# A minibinder for a Thalassospira thioesterase-like protein

The binder covers a mostly helical surface of a thioesterase-like protein from Thalassospira, along with a short strand near the target's N-terminus. All structures and binding outcomes here are computed predictions, with no affinity measurements behind them.

Target sequence: MLESYRGTVPKDWIDFNGHVNVGYYVVGFDLGSVAFLDAVGMGRTYPERRGFSTFALEMHITYDREIHLNDPFVIHTQILDCDHKRIHMYHELRHGTEGWLSATNEIITMHIDMKTRRSAAFPDDVQKTLDLIRDAHRDLPVPSGVGRKIGIRRAG

Starting binder, 67 residues: MSRSEREYLEAIKELKRVIKSPNSTVDDLLEAALKARGFAGELDEEELELLRERNPEVYEFVIEMRR

This is the structural model for those sequences.
């Protein structure tokens, strides 16, 4: 996996109970997604420069172990697949020094023309970079959390 | 093969190595991608300025190739 973001849990993420709010895990994953998209030419200035953006269509998040205020954390990112307008990614949030898994996010994004607000193909230069990464990541093990289904596991 | 074609192919090899390497970061990916896209003539003005900041030697080659 690619290390897409590294940081420290800020005070703004902490609720009144001293816990990281579950919604701020999404912010943490988004820092990784934005950093990855920036590296492939679709970063924060991409909408202004070229008139396109990426919107999340679907997320599946699991929470395994809490991180806390001032904990170092790291986001790892793997591209599972992409086509001409969509990216299927898997993110892990890990403790930045101890390495244990805190949370996961399996996400699909859609490339959007901001003028029409409809889906649109990636520009050729962006597509070429995405294809290189997808092909390289194809050789990596598929993370065990991919394709998990929400449900109550019941004893048989 | 021209020098620009050789530099592009070497940049693509470097990009693939970074993508596959354990402990690669998004900064490593960004720099390798800027280099490869730079040699391909795919950077806009804002991205060229970023290349200039991060890799001025490559920036100078890319600008010279565009003449």

Initially, binder I19 rests on target A136, V26 on target F36 and A39, and L29 on target L2 and I133. Binder S24 shares a backbone hydrogen bond with target E3.

Each mutant is made from and compared with the incumbent, the best design so far. Residues belong to the binder unless marked as the target's.

## Mutant 1

What do K16→W, T25→R and E47→L do together?

Prediction: They are expected to diminish binding greatly. In the incumbent, loop residue T25 grazes target L2 and E3, while K16 (helix 1) and E47 (helix 3) lack steady contacts. The mutant has no reliable pose, leaving the cause open.

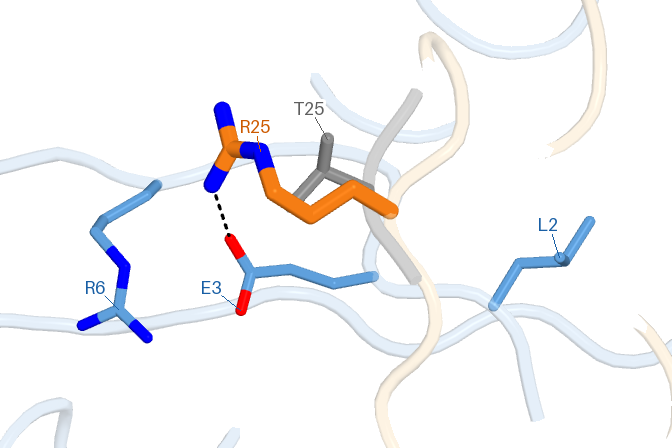
T25→R near target L2, E3 and R6, with the old side chain gray, the new orange and target residues blue. Only one of the repeated predictions is pictured each time, with dashes for its possible hydrogen bonds; the description keeps to bonds found in a majority of the models.

## Mutant 2

How does the binder fare with Y8→W, E42→R and D44→W?

Prediction: A far weaker binder is expected. Neither Y8 in helix 1 nor the two loop acids touch the target steadily beforehand, so the contacts do not explain the loss.

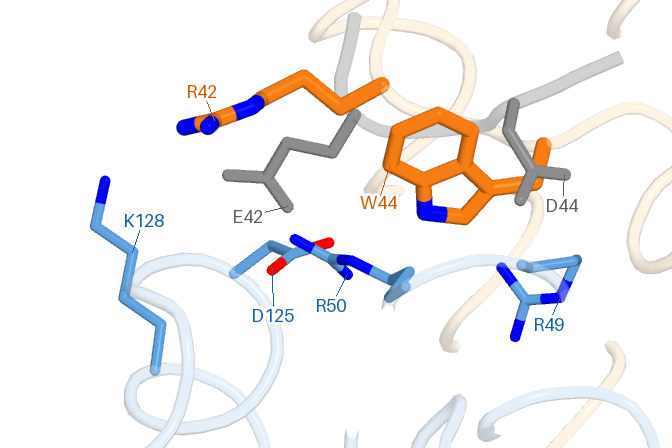
D44→W and E42→R beside target R49, R50, D125 and K128.

## Mutant 3

What follows from S24→A, E47→R and Y59→L?

Prediction: Modelled binding falls sharply. Loop residue S24 bonds to target E3 through its backbone, which alanine could also do, and E47 and Y59 (helix 4) have no steady partners. No single swap can be blamed.

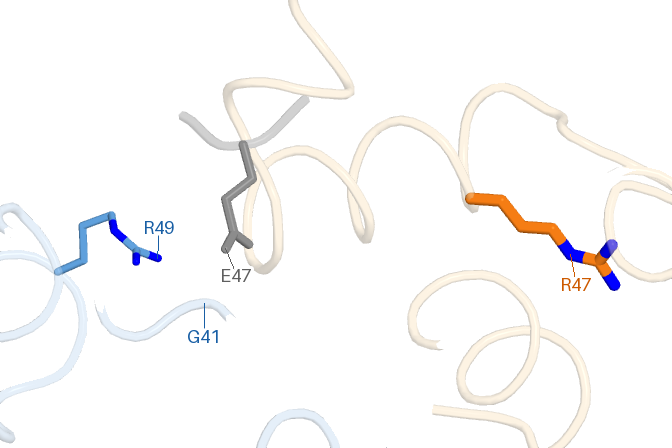
E47→R, overlaid on the incumbent's pose, near target G41 and R49.

## Mutant 4

What does E47→K do alone?

Prediction: This swap is predicted to diminish binding severely. E47 has no steady contact to lose, but target R49 lies nearby, so the new positive charge may be repelled.

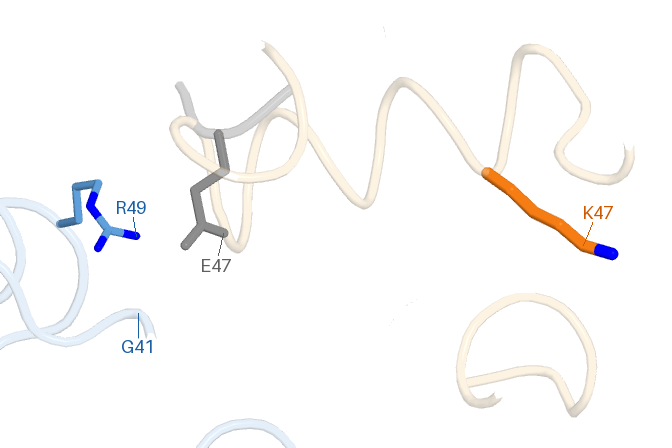
E47→K, overlaid on the incumbent's pose, with target G41 and R49.

## Mutant 5

How do L15→I, K16→L and D44→E affect binding?

Prediction: They are predicted to boost it greatly, and this mutant becomes the incumbent. All three positions previously lack steady contacts. Now I15 and L16 in helix 1 meet target L132, while E44 forms salt bridges with target R49 and R50.

Elsewhere, I12, I19 and K20 gain contacts with target L132, H137 and D139, respectively. Hydrophobic burial and charge pairing may both contribute, but their shares cannot be separated.

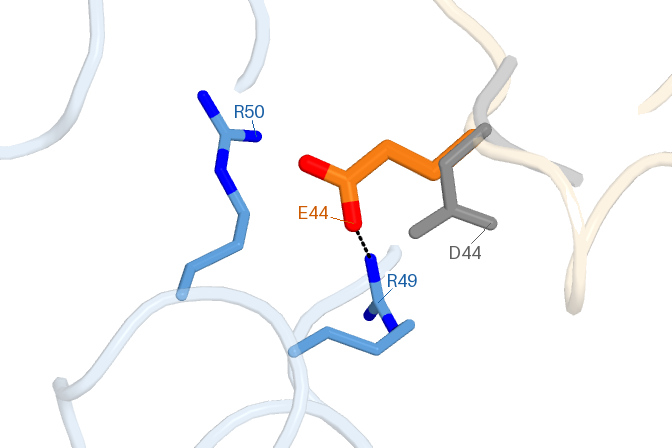
D44→E beside target R49 and R50.

## Mutant 6

What happens with Y8→F, L29→F and E44→I?

Prediction: The mutant is expected to be a much weaker binder. Y8 only brushes target K128, but L29 in helix 2 nestles among target L2, F36, A39 and I133. Phenylalanine may crowd that site, and isoleucine cannot keep E44's salt bridges.

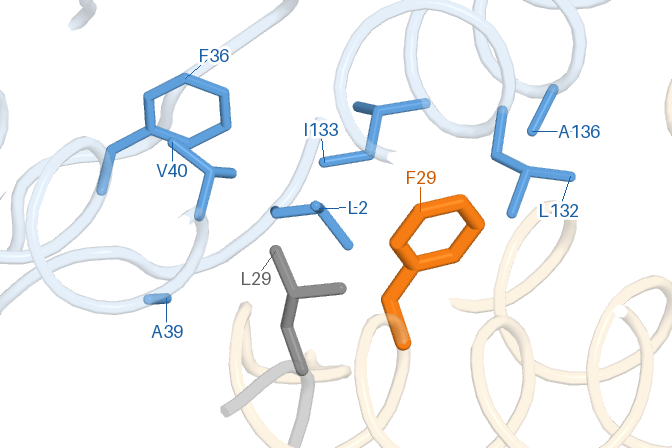
L29→F among target L2, F36, A39 and I133.

## Mutant 7

What is the effect of S24→I?

Prediction: A large loss of binding is predicted, with no dependable pose. Since S24 bonds to target E3 through the backbone, a bulky, branched side chain may act by distorting the loop.

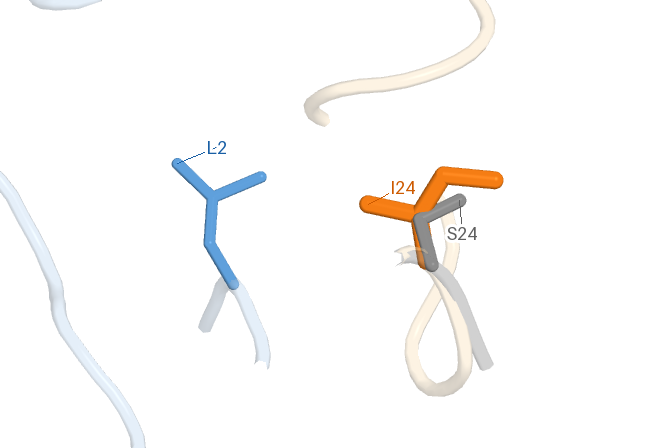
S24→I next to target L2.

## Mutant 8

How do V26→K, L29→Y and A40→W play out in helix 2?

Prediction: They are expected to diminish binding sharply. V26 contacts target L2, S4, A35 and F36 and bonds to the target's E3 backbone, while A40 merely skims target K128. Lysine at 26 and tyrosine at 29 probably bring unwelcome charge and bulk to a largely nonpolar patch.

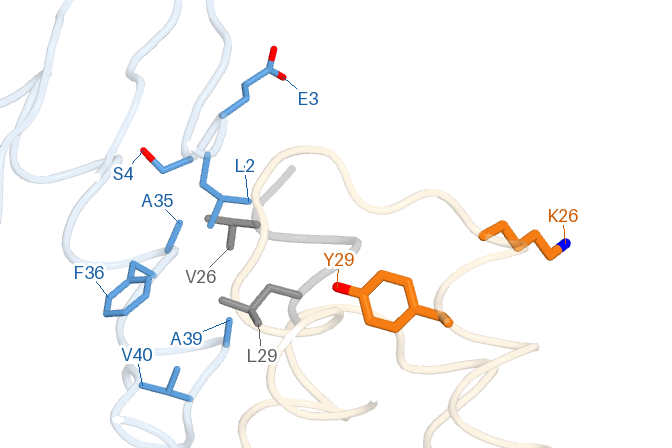
V26→K and L29→Y, overlaid on the incumbent's pose, near target L2, E3, F36 and A39.

## Mutant 9

What comes of I12→F, L16→A and K20→D in helix 1?

Prediction: Computed binding is far weaker. I12 and L16 lie against target L132, and K20 touches target A136 and pairs with target D139. Aspartate at 20 would face a like charge, though the altered packing could also matter.

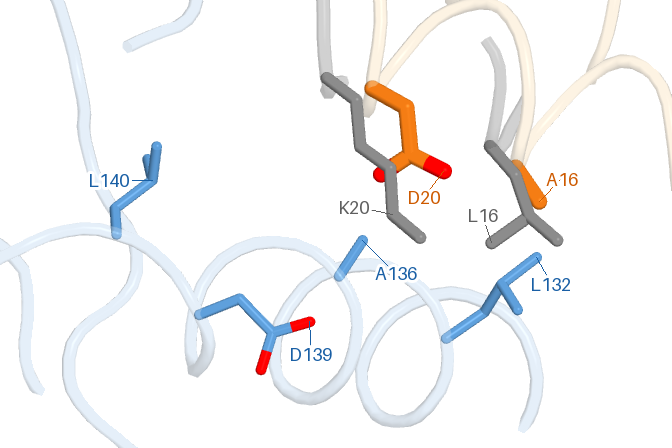
K20→D and L16→A with target L132, A136, D139 and L140.

## Mutant 10

Where do I19→T, E46→L and E47→D leave the binder?

Prediction: It is expected to be much weaker. I19 in helix 1 contacts target I133, A136 and H137, while both helix 3 glutamates touch target R49, E47 through a salt bridge. Threonine offers less hydrophobic surface, and the other swaps may loosen the hold on that arginine.

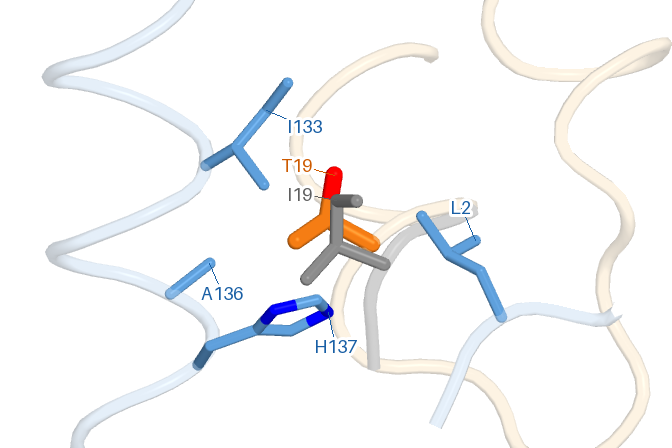
I19→T near target L2, I133, A136 and H137.

## Mutant 11

How does L30→V compare with the incumbent?

Prediction: It is predicted to diminish binding greatly. L30 in helix 2 leans on target A39. Valine is shorter and less suited to helices, so lost reach or a less stable helix may be responsible.

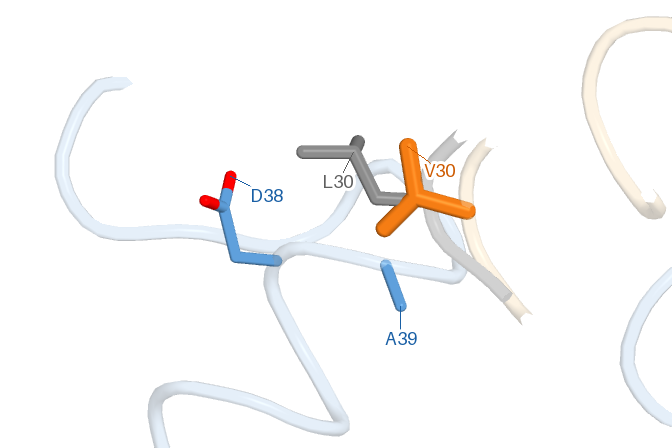
L30→V beside target D38 and A39.

## Mutant 12

What does I19→L do?

Prediction: Modelled binding is essentially unchanged, and the incumbent stays. Leucine keeps the contacts with target I133, A136 and H137, plausibly because it matches isoleucine in size, although K20 stops packing against target D139.

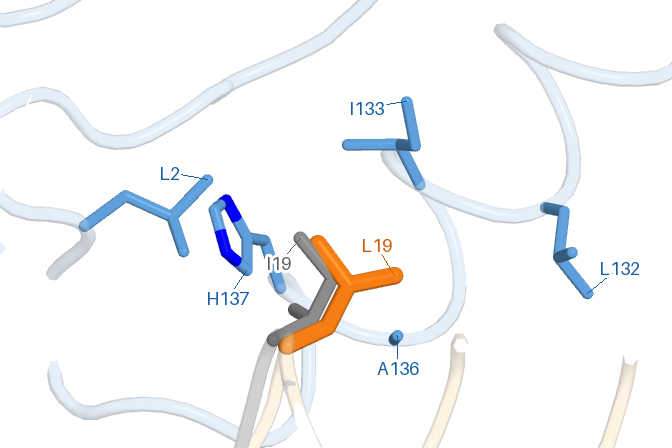
I19→L among target I133, A136 and H137.

## Mutant 13

What if I19→L comes with E44→Y and E47→Q?

Prediction: A far weaker binder is expected. Because I19→L alone changes little, suspicion falls on the other two swaps, which remove the charges that pair with target R49 and R50.

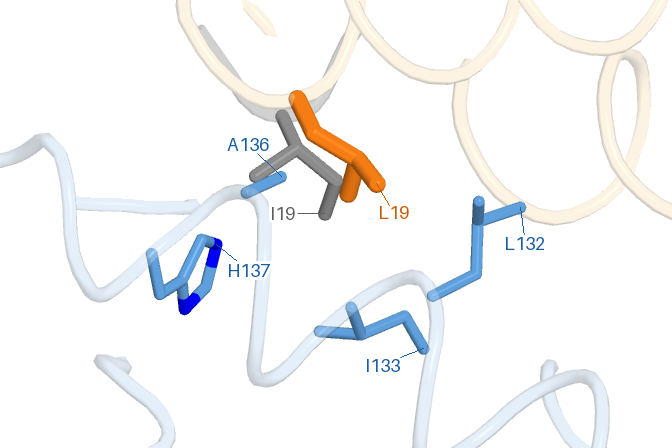
I19→L with target L132, I133, A136 and H137.

## Mutant 14

What results from L16→K?

Prediction: The swap is predicted to boost binding, giving a new incumbent that retains I15 and E44. The restored lysine touches target L132, as leucine does, so contacts do not explain the gain. Its hydrocarbon stem may pack while its charged tip stays in water.

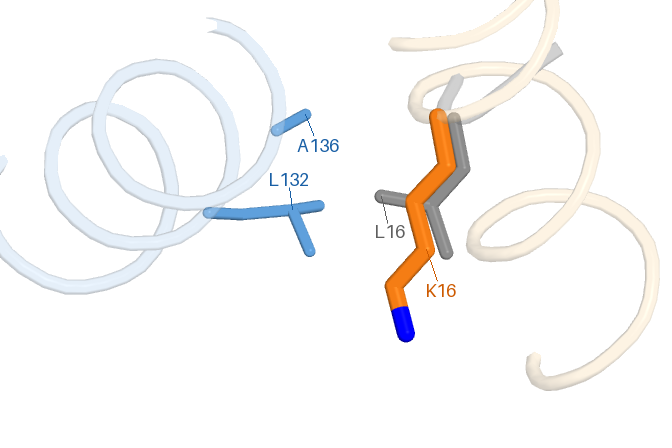
L16→K beside target L132 and A136.

## Mutant 15

How do I15→L, I19→L and E42→D combine?

Prediction: Expected binding stays about level, so none is kept. L15 only grazes target L132, while L19 adds a backbone hydrogen bond to target H137. D42 keeps the salt bridge to target K128 without E42's close like-charge approach to target D125, and L29 trades target I133 for V40. Gains and losses may cancel.

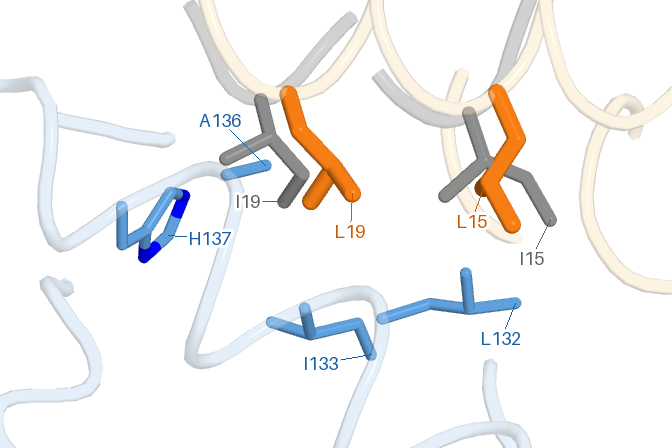
I19→L and I15→L near target L132, I133, A136 and H137.

## Mutant 16

What about I19→L, E44→D and E47→R?

Prediction: Together they are predicted to diminish binding steeply. Arginine replaces an acid that pairs with target R49, making repulsion plausible, as in mutant 4. The other swaps may contribute.

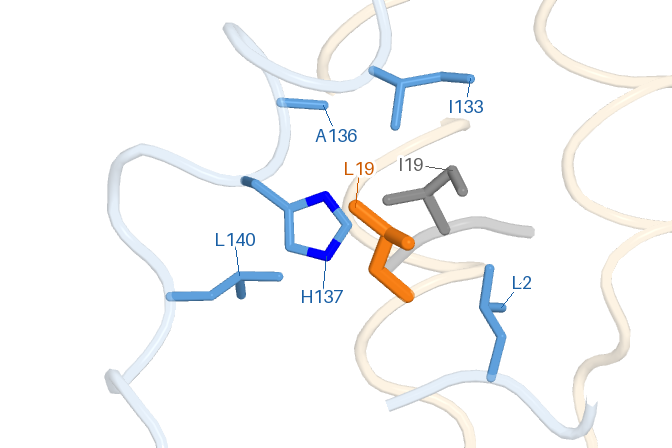
I19→L near target I133, A136, H137 and L140.

## Mutant 17

How does the binder respond to I15→L, E44→D and E47→L?

Prediction: It is expected to bind far more weakly. Leucine at 47 cannot form the salt bridge to target R49, a likely cost, though changed packing at 15 and shorter reach at 44 cannot be excluded.

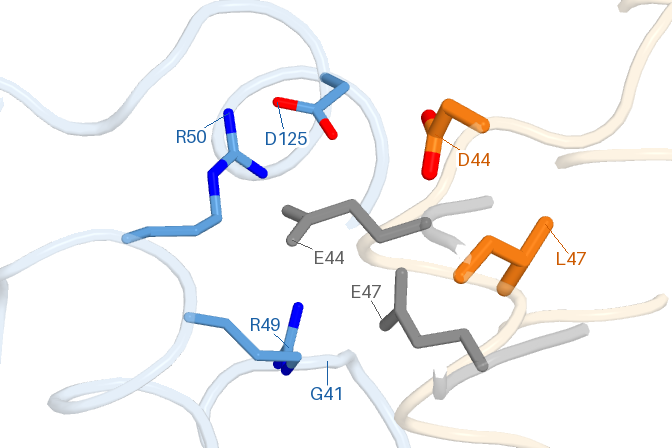
E44→D and E47→L, overlaid on the incumbent's pose, near target R49 and R50.

## Mutant 18

What does I19→L do now that position 16 is lysine?

Prediction: Here it is predicted to diminish binding. L19 keeps the same partners and adds a backbone hydrogen bond to target H137, but L29 loses target I133. That loss may matter, although mutant 15 tolerates it alongside other changes.

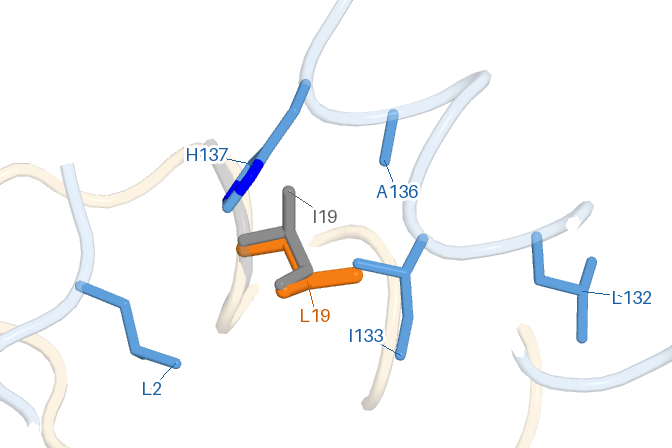
I19→L with target L2, I133, A136 and H137.

## Mutant 19

What is the outcome of I12→A, E42→D and E44→D?

Prediction: A stronger binder is expected, and all three swaps are kept. A12 still touches target L132, and K16 gains target A136. D44 pairs with target R49 but gives up target R50. D42 still bridges to target K128 and touches target D125, perhaps with less repulsion. No swap can take sole credit.

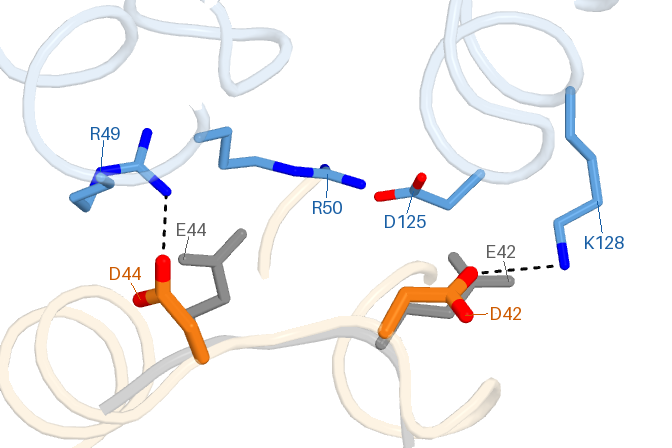
E42→D and E44→D with target R49, R50, D125 and K128.

## What this target wants

Mutant 19 is the best design overall and is predicted to bind far more strongly than the start, from which it differs by I12→A, L15→I and E42→D.

Final sequence: MSRSEREYLEAAKEIKRVIKSPNSTVDDLLEAALKARGFAGDLDEEELELLRERNPEVYEFVIEMRR

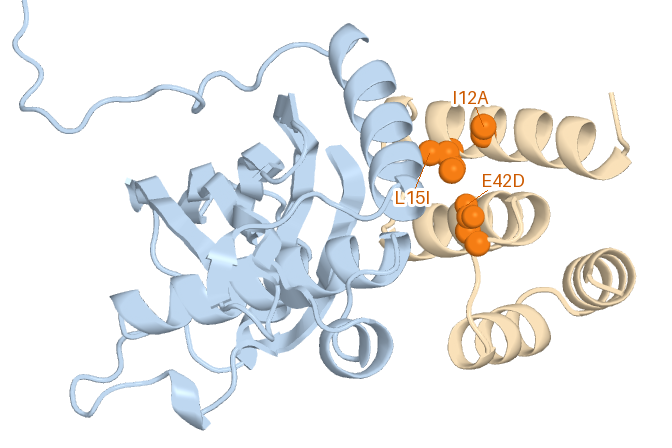
The final complex, with the target pale blue, the binder pale orange and side chains that differ from the start as orange spheres.

The predictions favor an aliphatic center. In helix 1, A12 and I15 cover target L132, and I19 meets target I133, A136 and H137. In helix 2, V26 lies against target S4 and A35, L29 against target L2, F36, A39 and I133, and L30 against target A39. Backbone hydrogen bonds from S24 and V26 reach target E3.

Around that center they favor complementary charges: K20 for target D139, D42 for target K128, and acids at 44, 46 and 47 for target R49. Lysine is preferred to leucine at 16.

Single swaps argue against isoleucine at 24, valine at 30 and a positive charge at 47, while leucine at 19 is neutral at best. Combined swaps suggest, less firmly, avoiding aromatics at 29, lysine at 26, an acid at 20 and an uncharged residue at 44.